Designing a minibinder against TsaE

The target is tRNA threonylcarbamoyladenosine biosynthesis protein TsaE: MVSSRSSTHATRRSGSGAPVTTTLPDEVSNSAAETERAGMHLGERLRAGDVVLLTGELGAGKTTYVRGVAQGAGSKAPVASPTFQLVRLYPGRVQLAHIDLYRVENSSELRDLGLEELAQQGAVVVEWGERLAVDDAARIEFEHLGGDRRLIRTIRDLSHR

The starting minibinder is: MSEEELLEEFREIFEELFEKGSPLLILAELGDFIEDAPPEFRESLADALEEMAEEARKTRGFSESSLRLIRESARDIREERRSQ

Modelled complex:
């Protein structure tokens, strides 16, 4: 049975008999600005110890999303061009470590890199994180939908609060 | 601040971070140091980063994968020096 729901006039009455949905919402972004705003909403929720794994093809919006995440985490640092670094730290309300694993070939390199130490200092967001097995990590998948449209799917949300 | 003074501070920070055993922390903090430094010193700082990582690999148990990633970062720094 299809629940035709999303109507904004559907001011739900408390206590209706409708089943409780457990589906996390997908977001469709129509621009880089919308993708960045979606990242900002996640960033506002980050706390020290949070790990977020981003997956998706090249050009699917992951880096633009991270720019928003840094803003939401309270970064005071100016937006910078891509750098020579594998990892970039953004101080703020919570420190955000942005890691890009595109070049990393195997998981043993990650153990040597000290990911755990970064997670103790703040929040960590990882591009190309599909090879990581981090318990309780949030996982967000990105798909290119053509043109400027991107699908942003929360596969697993932040594990605490 | 002179190049020599920058290099001395850079080396002190590397040693401090190396004691923590975190190559990601080394790259993050020293990458920021290099980015904030005058652009004409970036090549010297990249050379210092690579030299210290190589010595740490030889004598103090720094892993080969950590060294490789630091070498890649140093190369990227050198390639951008003329535009910064």
């Amino acid at each position: 049975m299809v629940s035709s729901r999303s109507s904004t006039h559907a001011t739900r009455r408390s206590g209706s008999g409708a089943p409780v949905t457990t589906t996390l919402p997908d977001e469709v972004s129509n621009s880089a600005a919308e993708t960045e705003r979606a990242g900002m909403h996640l960033g506002e929720r980050l706390r020290a110890g949070d790990v977020v794994l981003l997956t998706g093809e090249l050009g699917a919006g992951k880096t633009t999303y991270v720019r928003g995440v840094a803003q939401g985490a309270g970064s005071k640092a100016p937006v910078a061009s891509p750098t020579f670094q594998l990892v970039r730290l953004y101080p703020g309300r919570v420190q955000l470590a942005h890691i890009d694993l595109y070049r990393v070939e195997n998981s043993s390199e990650l153990r040597d890199l000290g990911l755990e130490e970064l997670a103790q200092q703040g929040a960590v967001v990882v591009e190309w994180g599909e090879r990581l097995a981090v318990d309780d990590a949030a996982r967000i998948e990105f798909e290119h939908l053509g043109g400027d449209r991107r699908l942003i799917r929360t596969i697993r949300d932040l594990s605490h609060r | 601040m002179s190049e020599e003074e920058l290099l001395e501070e850079f080396r002190e920070i590397f040693e401090e971070l190396f004691e923590k055993g975190s190559p990601l922390l080394i790259l993050a903090e020293l990458g920021d140091f290099i980015e904030d430094a005058p652009p004409e010193f970036r090549e010297s700082l990249a050379d210092a980063l690579e030299e210290m990582a190589e010595e740490a690999r030889k004598t103090r148990g720094f892993s080969e994968s950590s060294l490789r990633l630091i070498r890649e970062s140093a190369r990227d720094i050198r390639e951008e020096r003329r535009s910064q």

All structures and outcomes here are computed predictions, and none has been confirmed by experiment.

The first candidate, S22D, underperforms the starting design in silico. The binder's Ser22 sits in a loop and rests against the target's Glu117. With aspartate there, the binder cannot be placed reliably on the target, so there are no new contacts to inspect. A plausible reading is that serine suits this spot, while a negative charge is repelled by the neighboring glutamate. The starting design remains the incumbent.

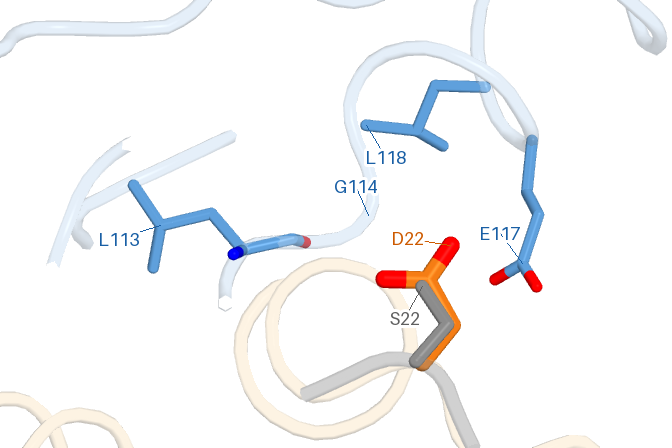
S22D is shown with the old side chain in gray, the new one in orange, and target residues Leu113, Gly114, Glu117 and Leu118 in blue. Only one of the repeated predictions is pictured each time, with dashes for its possible hydrogen bonds; the discussion ignores those that don't recur across predictions.

L27V+E35A is predicted to boost binding. Both mutations lie in the binder's second helix. Shortening Leu27 to valine moves its contact from the target's Leu86 to Val87, while Ala35 gives up the salt bridge that glutamate made with the target's Arg88. Nearby, the binder's Leu24 trades the target's Leu86 for Leu110, and the binder's Leu25 gains the target's Leu118 and Gln121. Better nonpolar packing may outweigh the lost salt bridge, though this candidate cannot separate the two mutations. Both carry forward in the new incumbent.

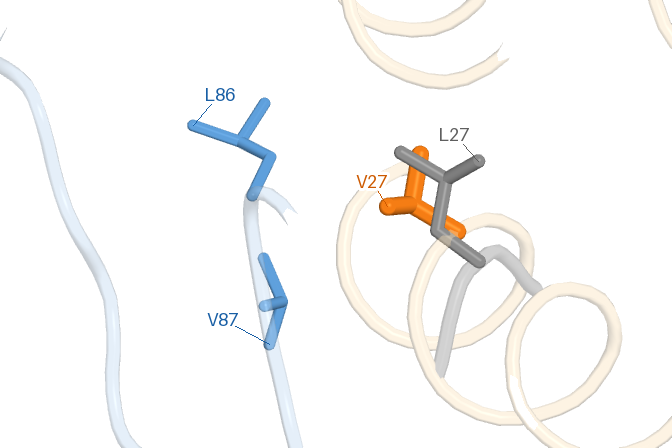
L27V is shown beside target residues Leu86 and Val87.

A28M brings a large predicted loss. In the incumbent, Ala28 on the second helix lies against Val87 and Leu89 on a strand of the target. Methionine leaves the complex without a dependable predicted arrangement. It is nonpolar like those neighbors, so the likely problem is a lack of room for its longer side chain. Alanine stays.

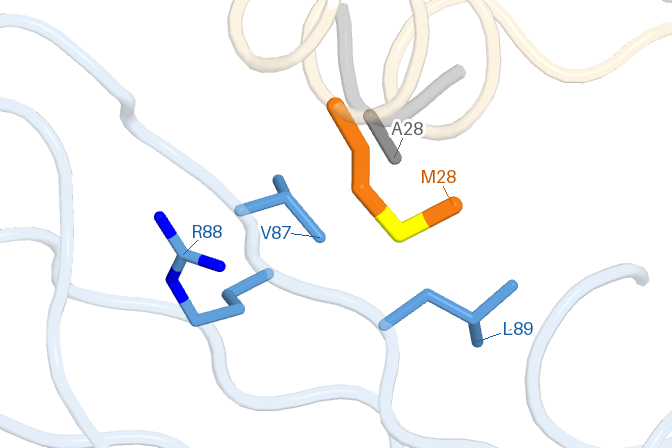
A28M is shown with target residues Val87, Arg88 and Leu89.

With L24S+E72Q, predicted binding is far weaker. The binder's Leu24, on the second helix, nestles among the target's Ile99, Leu110, Leu113, Gly114, Leu115 and Leu118, and its backbone hydrogen-bonds to that of Leu113. The binder's Glu72, on the fourth helix, only grazes the target's Arg103. The candidate yields no trustworthy binding geometry. Putting a small polar serine into a greasy pocket is the likelier cause, but neither mutation is tested alone, and neither is kept.

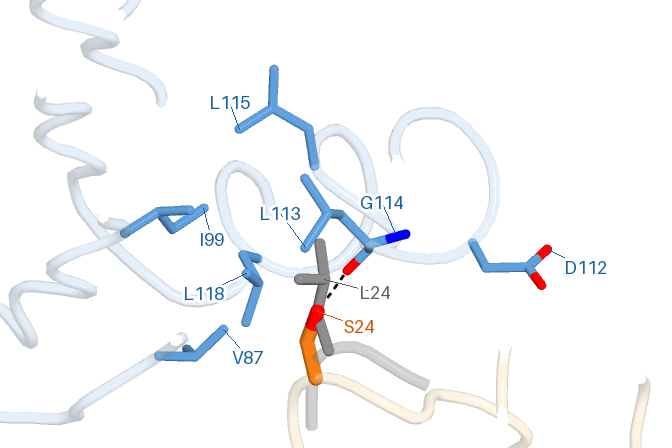
L24S is shown among target residues including Ile99, Leu113, Leu115 and Leu118.

The predicted effect of G31T+D32L is negative. On the binder's second helix, Gly31 and Asp32 both skim the target's Gln85, with Asp32 also near its Leu89. The new threonine reaches the target's Phe84, but the new leucine only brushes Gln85, Arg88 and Leu89. Elsewhere, the binder's Ser22 gains a hydrogen bond to the target's Gly114 backbone, and the binder's Ser65 loses one to the target's Glu109. A poorly buried leucine may be a bad trade for aspartate, though the contacts do not settle it. The incumbent stands.

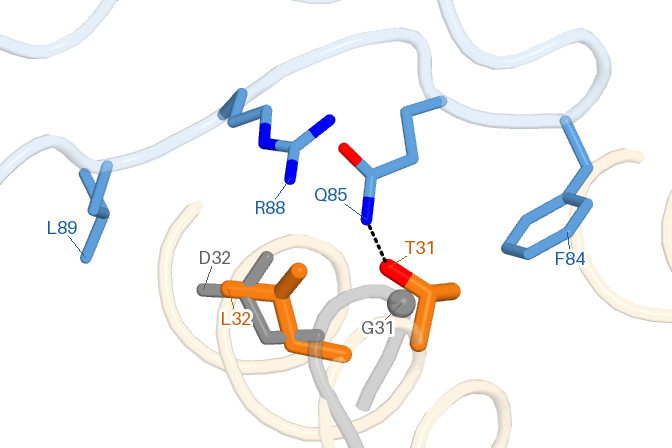
G31T+D32L is shown with target residues Phe84, Gln85, Arg88 and Leu89.

L24I+V27W leaves predicted binding about the same. The binder's Ile24 touches the target's Val87, Leu113 and Leu118, but lacks leucine's backbone hydrogen bond and its reach to Ile99, Leu110 and Leu115. The binder's Trp27 covers the target's Leu86 as well as Val87, and new hydrogen bonds form elsewhere to the target's Asp112 and Arg103. Gains and losses may cancel, and the incumbent is retained.

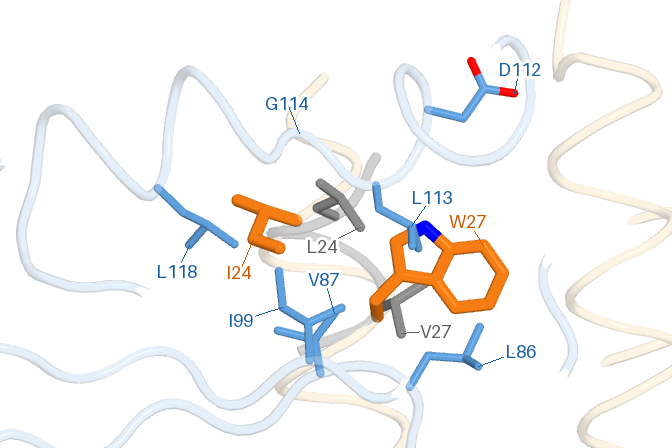
L24I+V27W is shown with target residues including Leu86, Val87, Leu113 and Leu118.

E29H+S73W outperforms the incumbent in silico. On the binder's second helix, Glu29 hardly reaches the target's Leu89, whereas histidine settles against it. On the fourth helix, Ser73 has no consistent partner, whereas tryptophan hydrogen-bonds to the backbone of the target's Phe84. The binder's Val27 and Ala35 also pick up the target's Leu86 and Pro82, respectively. Either ring could be helping by bridging a gap to the target, and both mutations carry forward.

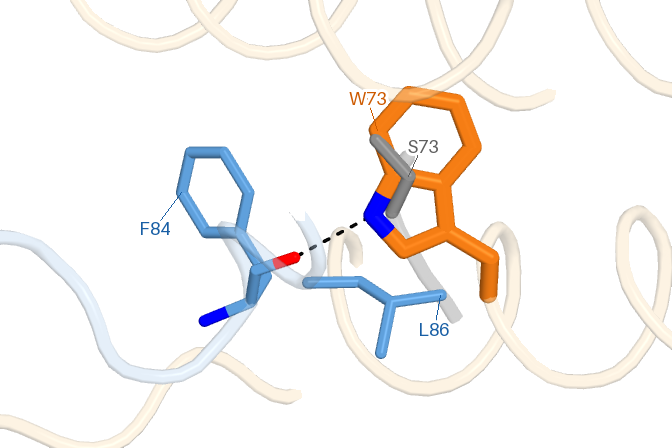
S73W is shown beside target residues Phe84 and Leu86.

H29F+W73M is predicted to diminish binding. The binder's Phe29 leans on the target's Leu89 just as histidine does. Methionine at binder position 73, however, has no counterpart to tryptophan's ring NH, and the hydrogen bond to the target's Phe84 gives way to a glancing touch. That makes W73M the more likely source of the loss, without proving it. His29 and Trp73 remain in the incumbent.

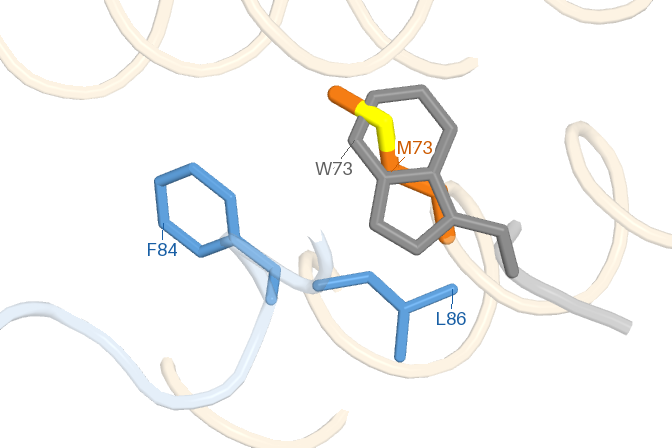
W73M is shown beside target residues Phe84 and Leu86.

For L25F+E72N, the predicted effect is neutral. The binder's Leu25, on the second helix, rests on the target's Leu118, while phenylalanine merely skirts Glu117 and Gln121. Asparagine at binder position 72 removes a close approach between Glu72 and the target's like-charged Glu105, but also gives up their contact. Relief from repulsion may offset the lost packing. Neither mutation is adopted.

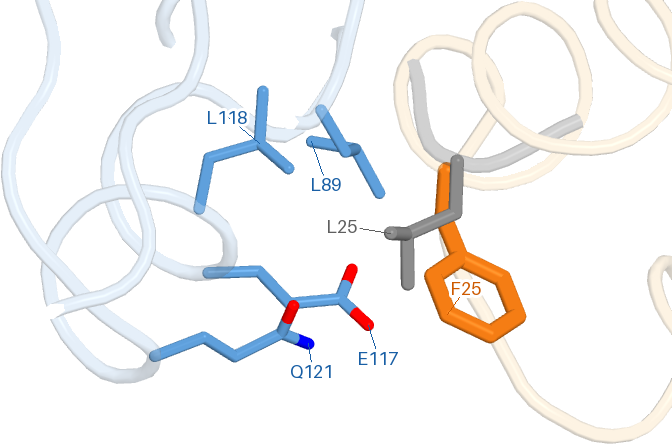
L25F is shown with target residues Leu89, Glu117, Leu118 and Gln121.

A35V performs on a par with the incumbent in silico. The binder's Ala35 already meets Pro82 in a target loop, and valine extends that contact to Phe84. There seems to be room for the larger side chain, but the extra contact brings no clear predicted benefit, so alanine stays.

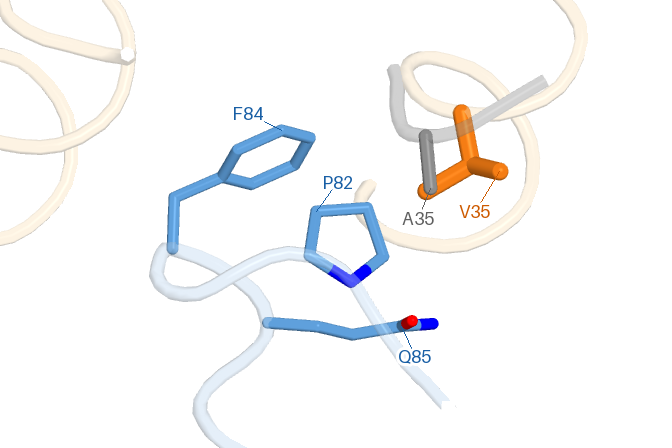
A35V is shown with target residues Pro82, Phe84 and Gln85.

Predicted binding is weaker with S22Y+R68K. In the incumbent, Ser22 hydrogen-bonds to the target's Glu117 through both backbone and side chain, whereas tyrosine simply lies against it. On the binder's fourth helix, Arg68 forms a salt bridge with the target's Glu109, whereas lysine touches Asn106 instead. Each mutation exchanges a specific polar interaction for plain contact, so either could account for the result. Both are dropped.

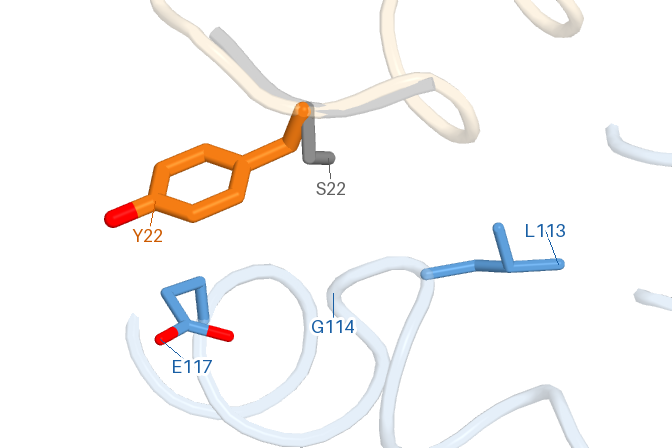
S22Y is shown with target residues Leu113, Gly114 and Glu117.

L24F gives a predicted loss. The binder's Phe24 keeps the backbone hydrogen bond to the target's Leu113 and most of leucine's neighbors, adding the target's Val87 and Ile99 while losing Leu110. The pocket is still occupied by a nonpolar group, which suggests that shape matters: a flat, rigid ring may fit less comfortably than a branched leucine. The incumbent keeps Leu24.

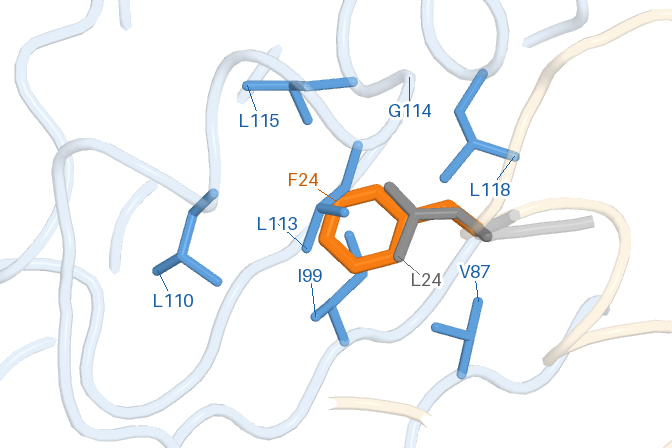
L24F is shown among target residues including Val87, Ile99, Leu110 and Leu113.

The predicted effect of S66A is positive. This position on the binder's fourth helix makes only faint contact with the target's Leu113, both before and after, so the contacts do not explain the gain. Alanine generally favors helices more than serine does and is less polar, either of which might help here. The candidate becomes the incumbent.

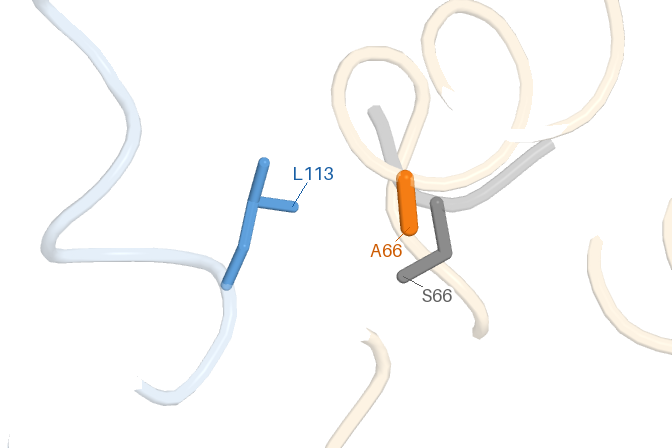
S66A is shown beside target residue Leu113.

V27L, which restores the starting residue, underperforms in silico. The binder's Val27 sits snugly against the target's Leu86 and Val87, while leucine touches them only lightly. New hydrogen bonds elsewhere, to the target's Glu109 and Thr83, do not make up the difference. This single change supports valine's part in the earlier gain from L27V+E35A. Since tryptophan was tolerated here alongside L24I, close packing probably matters more than size alone. Valine is retained.

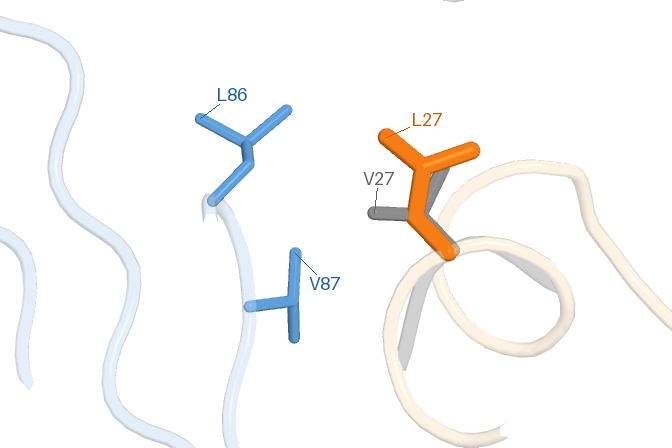
V27L is shown beside target residues Leu86 and Val87.

R42W delivers a predicted gain. Arg42, on the binder's third helix, contacts the target's Phe84, and tryptophan spans both Phe84 and Pro82. The binder's Glu80 also gains contact with the target's Pro82 and a hydrogen bond to its Thr83 backbone, while the binder's Arg81 no longer sits close to the target's like-charged Arg103. Aromatic rings pack well against proline and phenylalanine, which may explain the advantage over a flexible, charged arginine. The mutation is kept.

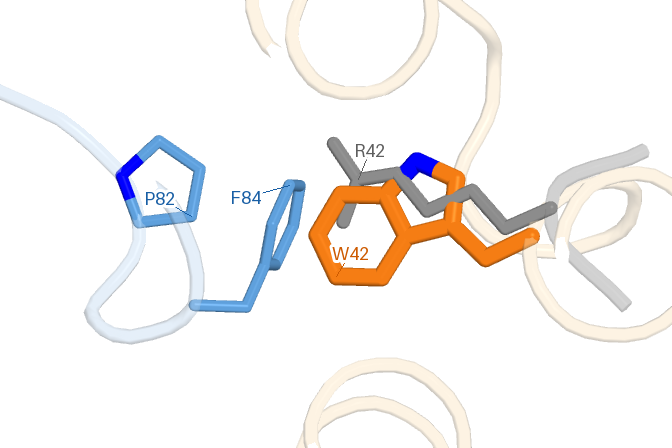
R42W is shown beside target residues Pro82 and Phe84.

The best design overall carries L27V+E29H+E35A+R42W+S66A+S73W. Its predicted binding is far stronger than that of the starting design, and its interface is modelled with confidence. Its sequence is: MSEEELLEEFREIFEELFEKGSPLLIVAHLGDFIADAPPEFWESLADALEEMAEEARKTRGFSESALRLIREWARDIREERRSQ

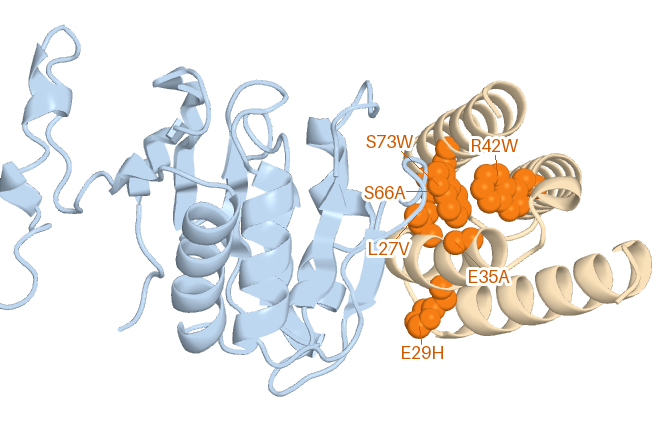
The whole complex is shown with the target in pale blue, the binder in pale orange, and the side chains that differ from the start as orange spheres.

Against TsaE, the predictions favor a closely fitted nonpolar core on the binder's second helix. Leucine at position 24 fills the pocket lined by the target's Leu110, Leu113, Leu115 and Leu118, while valine at 27 and alanine at 28 lie along the target's Leu86, Val87 and Leu89. At the target's Pro82 and Phe84 loop, they favor tryptophan at binder position 42 for packing and at 73 for a backbone hydrogen bond, although the latter is only tested together with the binder's His29. Alanine suits binder position 66, and alanine or valine serves at 35.

Around that core, the predictions favor keeping the binder's Ser22 hydrogen-bonded to the target's Glu117 and the binder's Arg68 paired with the target's Glu109. The binder changes to avoid are aspartate at 22, phenylalanine at 24, leucine at 27 and especially methionine at 28. Paired mutations also argue against a small polar residue at 24, and against threonine at 31 combined with leucine at 32.